# Binder positions facing an FCD domain-containing protein

The target is an FCD domain-containing protein from an unclassified Mesorhizobium.

Target sequence: MFDGEFLSQRFQRIGEEHTDLVRIACAMAEIDDREERLFRRLMIAEASNRIAELWQEVAAHLADGRGGVGANA

Starting binder sequence: MDELDEAEELLNDLYEEFKDLFEEPESGDSSERRRLLRKLAEDEDLSNEDYVEIAKKLLFIQFDLFKRKIKRLKREAR

A model of the two together, with the target as the first chain:
């Protein structure tokens, strides 16, 4: 299995998290309920942290492998 | 080296999917990201418009941080 599959899977996951964060942010613009707004704030922060973790995984993979192919051993 | 180029292309493809959200992108770094997350956790006076703006900034900062990281890795790999 080539490292292209690793990148593809991670970028797909990052895209899904971005879509979720956008959906949450757009929903915030319509919310007037104070408790729901607080919950949505936490969801935005958590989604941002998950995205950052996914990016860190990709960056570590790229820094470690730098050609990717050698990591298959 | 091809993997870093592939990552950059995937990043650009993902950015194109969300570019309408970033019509006026701002430069950002890890410090700005931490500041915005702290503001979300601590500032009780945020309006709905503030939440949307912060979310957009957080998304763009992460694209910008990763793009810069890839460029650094490509320079170091030479």
């Amino acid at each position: 299995m080539f490292d292209g599959e690793f990148l593809s899977q991670r970028f797909q996951r990052i895209g899904e998290e971005h879509t979720d964060l956008v959906r949450i942010a757009c929903a915030m613009a319509e919310i007037d309920d104070r408790e729901e707004r607080l919950f949505r704030r936490l969801m935005i922060a958590e989604a941002s942290n998950r995205i950052a973790e996914l990016w860190q995984e990709v960056a570590a993979h790229l820094a470690d492998g730098r050609g990717g192919v050698g990591a298959n051993a | 080296m091809d993997e870093l180029d592939e990552a950059e292309e995937l990043l650009n493809d993902l950015y194109e999917e969300f570019k309408d959200l970033f019509e006026e992108p701002e430069s950002g770094d890890s410090s700005e990201r931490r500041r915005l997350l702290r503001k979300l956790a601590e500032d009780e006076d945020l309006s709905n418009e503030d939440y949307v703006e912060i979310a957009k900034k957080l998304l763009f900062i992460q694209f910008d941080l990763f793009k810069r990281k890839i460029k650094r890795l490509k320079r170091e790999a030479r």

Every structure and every outcome described here is computed by a structure prediction model; no assay has measured any of them.

## Helices 1 and 3 around the target's W55

The first mutant changes the starting design at four places: L10->Y + L14->Q + L58->I + F66->V. In helix 1 of the binder, L10 rests against the target's L7 and F11, and L14 against its I14 and W55. In helix 3, L58 only grazes the target's I44 and S48, while F66 covers F11, W55, V58 and A59. The mutant ranks lower, and the starting design remains the best design so far. The model gives no trustworthy pose, so the new contacts cannot be read. A possible reason is that polar Q14 suits the apolar surface of I14 and W55 less well than leucine does.

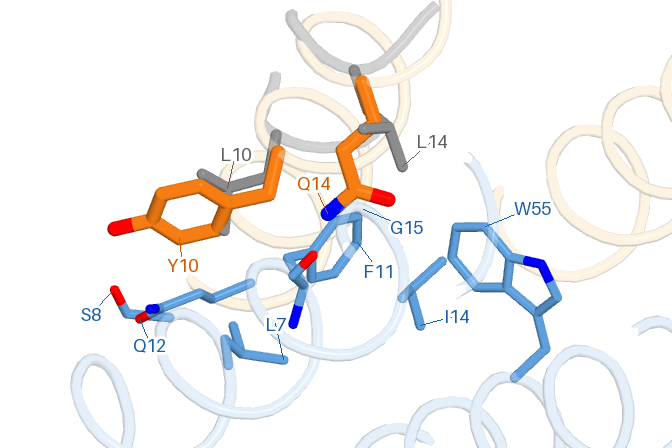
L10->Y and L14->Q near the target's L7, F11, I14 and W55, laid onto the earlier design's pose, with old side chains gray, new ones orange and the target blue. Dashes in these pictures mark polar contacts in a single prediction; the text goes by what most predictions agree on, which may be fewer bonds.

The next mutant combines L4->I + R33->K + A41->P + F66->H. L4, early in helix 1, touches the target's L62. R33, in helix 2, hydrogen-bonds S48 and N49, and A41 in the same helix makes slight contact with R41. F66 has the apolar surroundings already described. Predicted affinity falls, and none of the replacements is kept. Again no reliable pose emerges. Proline tends to disrupt helices, so P41 may contribute, but the four replacements are not separated.

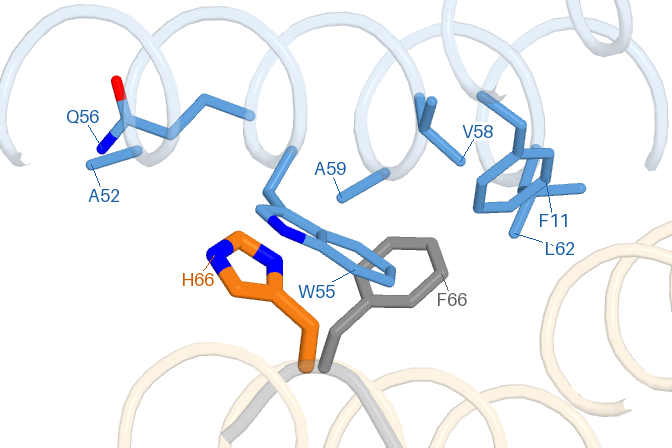
F66->H near the target's F11, W55, V58 and A59.

## The end of helix 1 and the loops

Here the replacements are L14->V + F18->S + E44->Q + A55->M. L14 sits on the target's I14 and W55, and F18, near the end of helix 1, lies against H18 and T19. E44, in the loop after helix 2, comes near R34 and R41, and A55 in helix 3 lightly meets A25 and I44. The predicted effect is negative, and the best design so far is unchanged. The pose is too uncertain to show what replaces these contacts. Small, polar S18 probably covers less of the target than phenylalanine can.

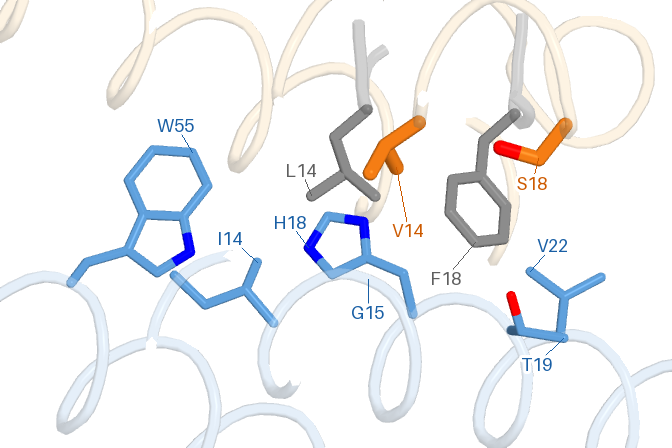
L14->V and F18->S near the target's I14, H18, T19 and W55.

A further mutant carries F18->Y + L46->V + L58->A + L73->A. F18 touches the target's H18 and T19; L46, in the loop before helix 3, hydrogen-bonds R37 through its backbone; L58 only skims I44 and S48; and L73, near the end of helix 3, rests on L62 and A63. This set is predicted to be harmful and is dropped. The model does not settle on a pose. Trimming two leucines to alanine removes apolar surface, which may explain part of the fall.

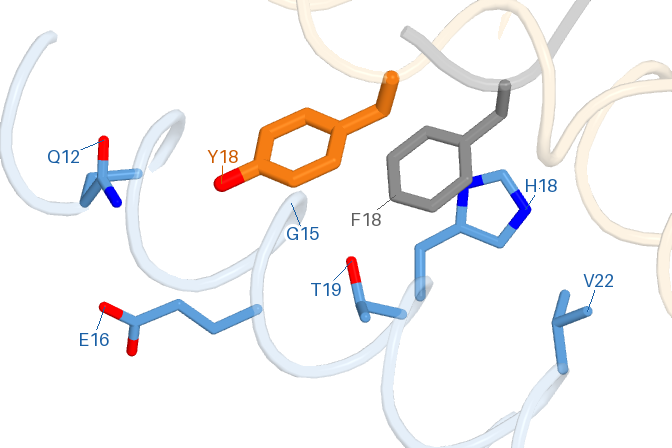
F18->Y near the target's G15, H18, T19 and V22.

The next set is F18->L + L40->F + E42->Y + L58->I. F18 and L58 have the contacts just given. L40, in helix 2, lies on the target's I44 and A45 and hydrogen-bonds R41 through its backbone, while E42 makes slight contact with R41. The mutant ranks lower than the best design so far, which stands. Its contacts cannot be read with confidence. One possibility is that the larger F40 fits poorly against I44 and A45.

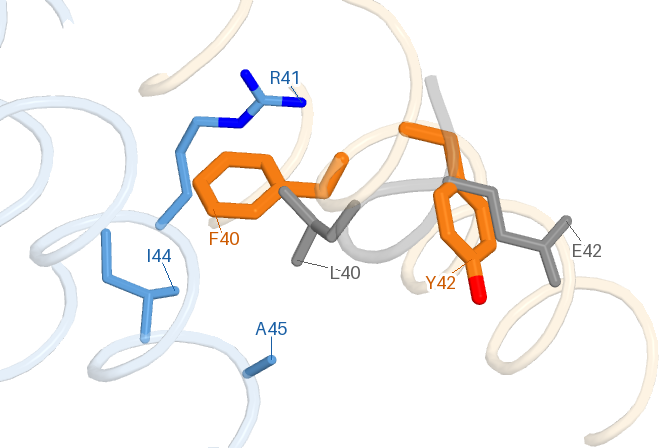
L40->F and E42->Y near the target's R41, I44 and A45.

## The middle of helix 3 and the face of helix 2

Two neighbors in helix 3 change together: V52->I + A55->V. V52 sits on the target's A25, and A55 lightly meets A25 and I44. Predicted affinity is about level, and the best design so far is retained. V55 gains firmer contact with L21, A25 and I44, but I52 now only grazes A25 and A29. Elsewhere, the binder's L59 leaves L21, and Q62 loses its hydrogen bond to the backbone of S48. These gains and losses plausibly cancel.

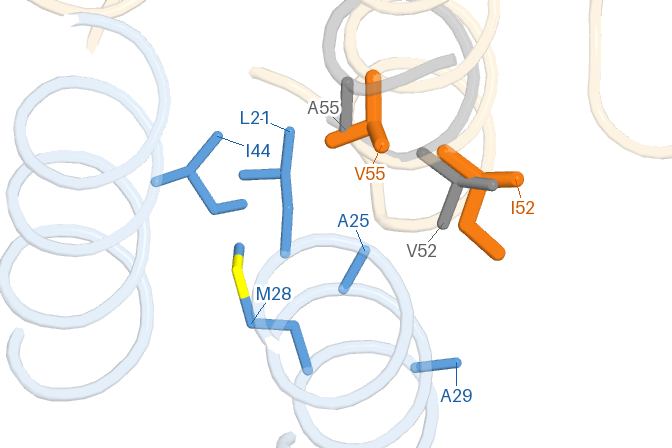
V52->I and A55->V near the target's L21, A25, A29 and I44.

Another mutant pairs R33->N with F66->I. R33 hydrogen-bonds the target's S48 and N49 from helix 2, and F66 rests on F11, W55, V58 and A59 from helix 3. The pair is predicted to diminish binding and is not carried forward. No dependable pose is available. Isoleucine reaches less far than phenylalanine, so I66 may cover this patch less fully, though the shorter N33 could also matter.

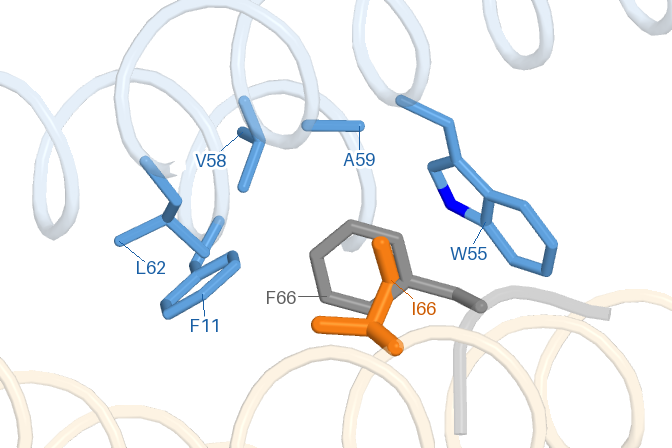
F66->I near the target's F11, W55, V58 and A59.

Four replacements follow: L11->F + R33->H + L40->M + E44->N. L11, in helix 1, meets the target's F11 and W55; R33 hydrogen-bonds S48 and N49; L40 covers I44 and A45; and E44 comes near R34 and R41. The combination is predicted to be harmless but no improvement, so the best design so far does not change. F11 and M40 keep the contacts of the leucines they replace. H33 retains only a slight touch on S48, while N44 gains a hydrogen bond to R41, which may offset that loss.

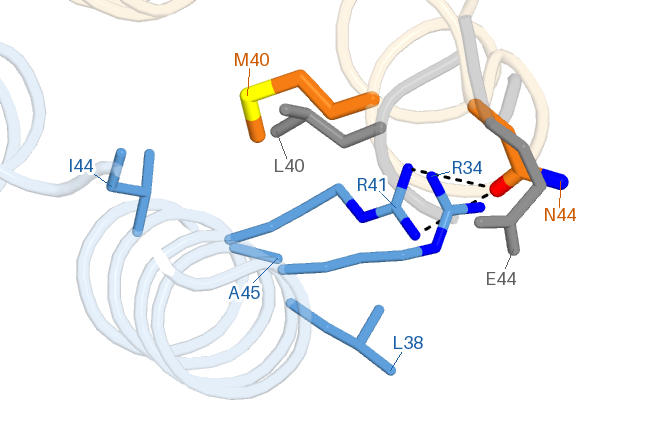
L40->M and E44->N near the target's R34, R41, I44 and A45.

## Helix 1 from L4 to F18

This mutant has M1->G + L4->W + F18->L + K39->E. M1 has no lasting contact with the target. L4 touches L62, F18 lies against H18 and T19, and K39 in helix 2 only brushes R41. The mutant ranks lower, and all four replacements are set aside. Without a credible pose, the cause stays open. L18 lacks the aromatic ring that F18 places beside H18, and this may contribute.

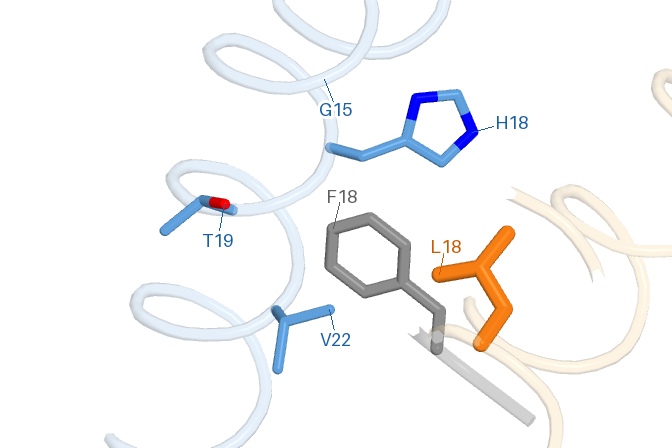
F18->L near the target's G15, H18, T19 and V22, laid onto the earlier design's pose.

The next mutant joins L14->Y with K69->D. L14 rests on the target's I14 and W55 from the middle of helix 1, and K69, late in helix 3, lies against A59. Predicted affinity rises sharply, so this mutant becomes the best design so far, with Y14 and D69 carried forward. Y14 keeps I14 and W55 and adds a hydrogen bond to H18. The binder's L21 and F22 also close on H18, L21 with a backbone hydrogen bond. D69 barely meets A59, and some hydrogen bonds are lost: those of R33 to S48 and of N48 to the backbone of M28. The extra polar contact with H18 is a likely reason, but the share owed to D69 is unknown.

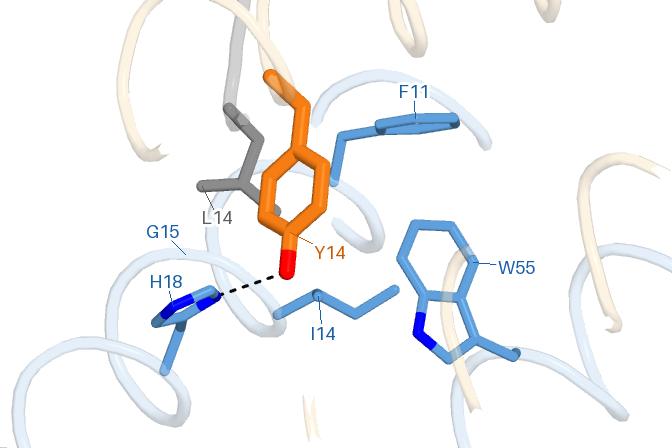
L14->Y near the target's I14, G15, H18 and W55.

## The acidic start of helix 1 and its neighbors

Now the replacements are D2->E + E3->Q + Y51->L + A55->K. D2 has no lasting contact. E3 hydrogen-bonds the target's H61 and touches L7 and L62, although it also sits near D3, which has the same charge. In helix 3, Y51 lies on M28, R41 and I44, and A55 on L21. Predicted affinity falls heavily, and the best design so far stays in place. The pose is not reliable. A charged lysine at 55 seems a poor match for apolar L21, but the other replacements may share the cost.

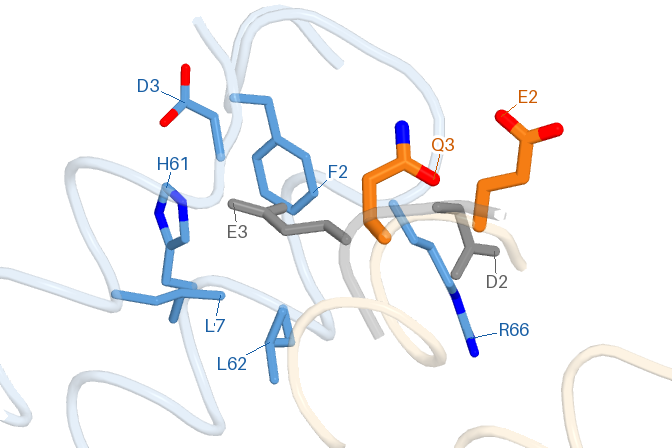
D2->E and E3->Q near the target's D3, L7, H61 and L62.

The following mutant has E3->Q + L40->F + F66->H + I70->A. E3 keeps the contacts just described, and L40 has its backbone hydrogen bond to the target's R41 and its apolar contact with I44 and A45. F66 now covers W55, V58 and A59, and I70, late in helix 3, grazes L62. The mutant ranks far lower and is discarded. Its contacts remain unresolved. Polar H66 may suit the apolar patch poorly, but nothing here isolates it.

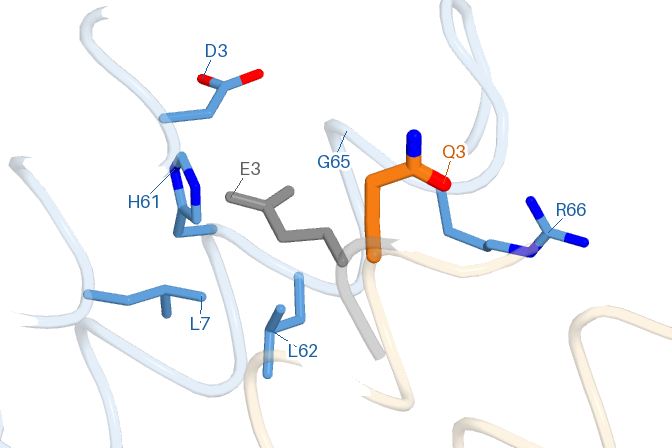
E3->Q near the target's D3, L7, H61 and L62, laid onto the earlier design's pose.

A two-part mutant changes A7->Y + D69->I. A7 is a small residue of helix 1 resting on the target's L62, and D69 lightly meets A59. The pair is predicted to be strongly harmful, and neither replacement is kept. The model offers no firm pose. Tyrosine is much larger than alanine, so crowding near L62 is one possible cause; the effect of I69 cannot be separated from it.

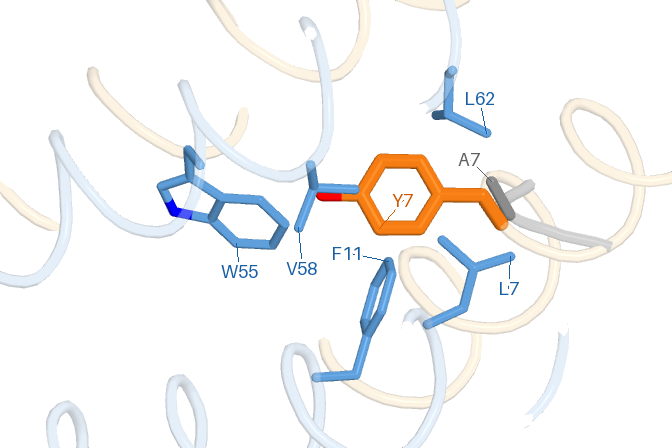
A7->Y near the target's L7, F11, W55 and L62, laid onto the earlier design's pose.

## Across all three helices

The set Y14->F + L37->F + A41->M + F66->M touches every helix. Y14 contacts the target's I14 and W55 and hydrogen-bonds H18. In helix 2, L37 rests on A45 and A41 skims R41. F66 covers W55, V58 and A59. The predicted effect is negative, and Y14 stays in the best design so far. F14 touches F11, I14, G15, H18 and W55 but no longer hydrogen-bonds H18. F37 adds S48, M41 reaches L42, and M66 holds the old contacts of F66. E44 gains a salt bridge with R41, while L21 loses its backbone hydrogen bond to H18. With so much apolar contact retained, the lost polar contacts with H18 are a reasonable suspect.

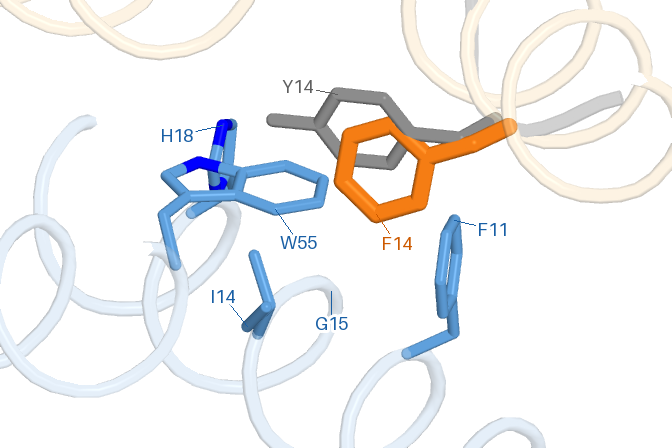
Y14->F near the target's F11, I14, H18 and W55.

The next replacements are E6->M + A55->Q + L59->E + A77->L. E6, in helix 1, touches the target's L7. In helix 3, A55 meets L21, L59 lies between H18 and L21, and A77 rests on R66. The mutant is predicted to bind much less well, and the best design so far is unaltered. M6 spreads over F2, G4 and L7, Q55 adds I44 and a hydrogen bond to S48, and L77 keeps R66. E59 hydrogen-bonds H18 and S48 but leaves L21. Elsewhere, the backbone bond from L21 to H18 disappears, as does the bond from R33 to N49. Placing a charge where leucine met apolar L21 may cost more than the new hydrogen bonds return.

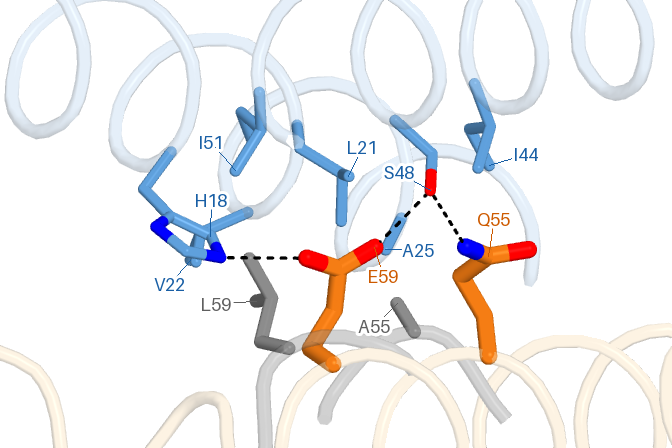
A55->Q and L59->E near the target's H18, L21, I44 and S48.

This mutant carries R33->F + Y51->I + Q62->L + F66->M. R33 hydrogen-bonds the target's N49, and Y51 lies on M28, R41 and I44. Q62, in helix 3, hydrogen-bonds S48 and touches A52, while F66 covers W55, V58 and A59. Predicted affinity drops by a wide margin, and the replacements are rejected. F33 meets S48, I51 keeps M28 and R41 but not I44, L62 touches S48, I51 and A52, and M66 shifts to I14 and W55. The binder's L11 and Y14 also leave W55. Loss of the aromatic ring of Y51 beside positively charged R41 may play a part, though no single replacement is isolated.

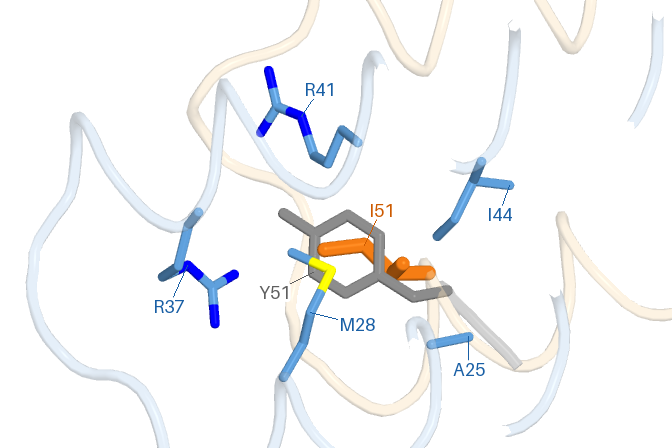
Y51->I near the target's M28, R37, R41 and I44.

## Helix 2 and the target's R41

Here the mutant combines L40->V + A41->L + E44->D + F66->M. L40 lies on the target's I44 and A45 and hydrogen-bonds R41 through its backbone. A41 only brushes R41, E44 forms a salt bridge with R34, and F66 covers W55, V58 and A59. The mutant ranks higher and becomes the best design so far, with all four replacements carried forward. V40 keeps the backbone bond and touches R41 and I44. L41 adds a backbone bond to R41 and contacts L42 and A45. D44 forms its salt bridge with R41, Y51 gains a hydrogen bond to R41, and M66 preserves the contacts of F66. Better use of R41's positive charge may explain the rise, but the four replacements are untested apart.

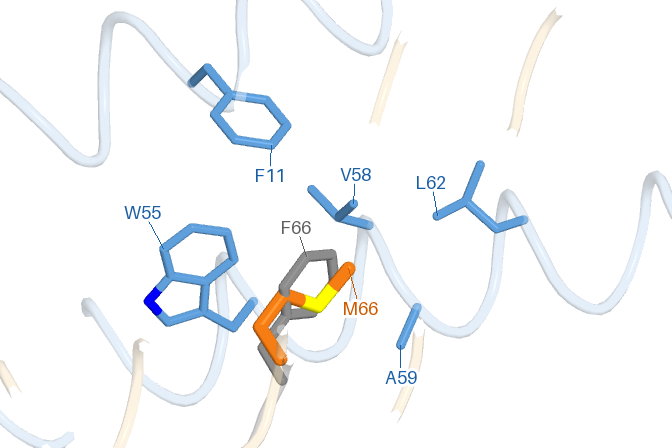
F66->M near the target's F11, W55, V58 and A59.

Two replacements in helix 2 come next: R33->F + L41->V. R33 hydrogen-bonds the target's S48 and N49, and L41 contacts L42 and A45 as well as bonding R41 through its backbone. Predicted affinity hardly moves, so the best design so far keeps R33 and L41. F33 rests on S48 without the hydrogen bonds. V41 holds the backbone bond and L42 but loses A45, as expected of a smaller side chain. The contacts do not show clearly what makes up for these losses.

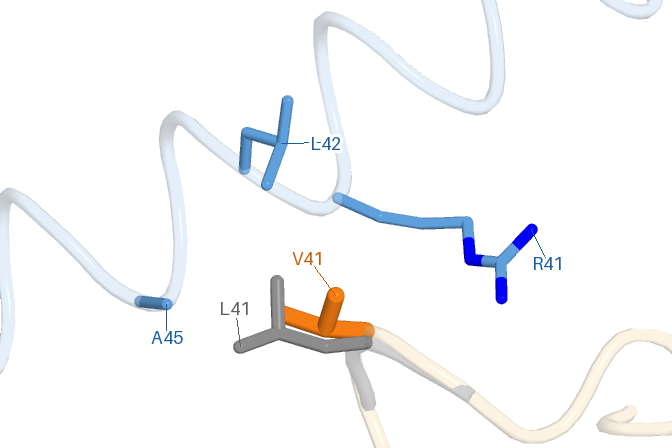
L41->V near the target's R41, L42 and A45.

## The loops beside the target's H18 and R37

The mutant L21->H + L46->F alters both loops. L21, after helix 1, touches the target's H18 and V22 and hydrogen-bonds H18 through its backbone. L46, before helix 3, makes slight contact with R37. The mutant ranks lower, and the best design so far is kept. H21 still touches H18 and V22 and hydrogen-bonds H18, while F46 still only grazes R37. D69 gains a hydrogen bond to W55, but the binder's L11 and Y14 leave W55, and Y51 loses its bond to R41. Those losses, away from the replaced residues, are the likelier reason.

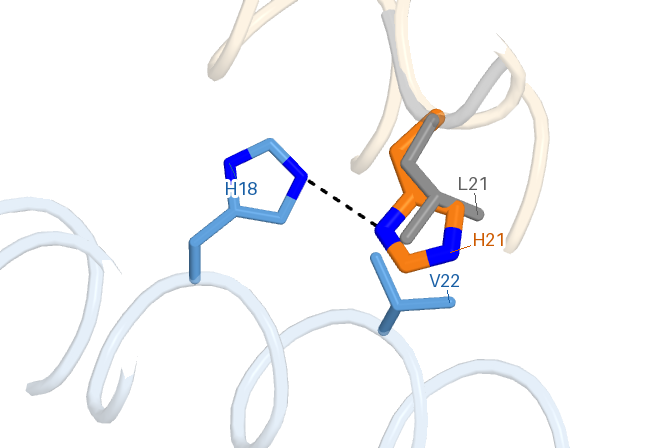
L21->H near the target's H18 and V22.

## The final complex

The overall best is the design with L14->Y, L40->V, A41->L, E44->D, F66->M and K69->D. It ranks far higher than the starting design, and its predicted interface is confident.

Final binder sequence: MDELDEAEELLNDYYEEFKDLFEEPESGDSSERRRLLRKVLEDDDLSNEDYVEIAKKLLFIQFDLMKRDIKRLKREAR

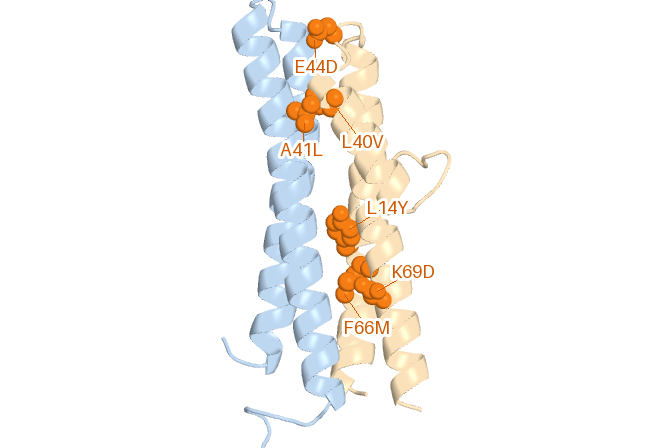
The whole final complex, with the target pale blue, the binder pale orange and the side chains that differ from the start shown as orange spheres.

## What this target wants from a binder

The predictions favor an apolar stripe along helix 1, with L4, A7, L10 and L11 facing the target's L62, L7, F11 and W55. Position 14 favors tyrosine, which joins apolar contact with I14 and W55 to a hydrogen bond with H18. Valine, glutamine and phenylalanine there all appear in lower-ranked mutants, though always with other replacements. F18 is best left alone on present evidence, since serine, tyrosine and leucine each appear only in mutants that rank lower.

Around R41, the predictions favor a compact apolar residue at 40, leucine or valine at 41, an acid at 44 and tyrosine at 51. Phenylalanine at 40 and proline at 41 come with lower ranks. Position 33 is more tolerant: phenylalanine costs little in one mutant, although it also occurs in a much poorer one.

In helix 3, position 66 needs a long apolar side chain for W55, V58 and A59. Phenylalanine and methionine can both serve, but methionine's success depends on its companions; valine, isoleucine and histidine appear only in lower-ranked mutants. Small or modest apolar residues suit 55, and leucine suits 59. The predictions advise against charge at either position, bulk at 7 and loss of the acid at 3, with the caution that none of these was tested alone.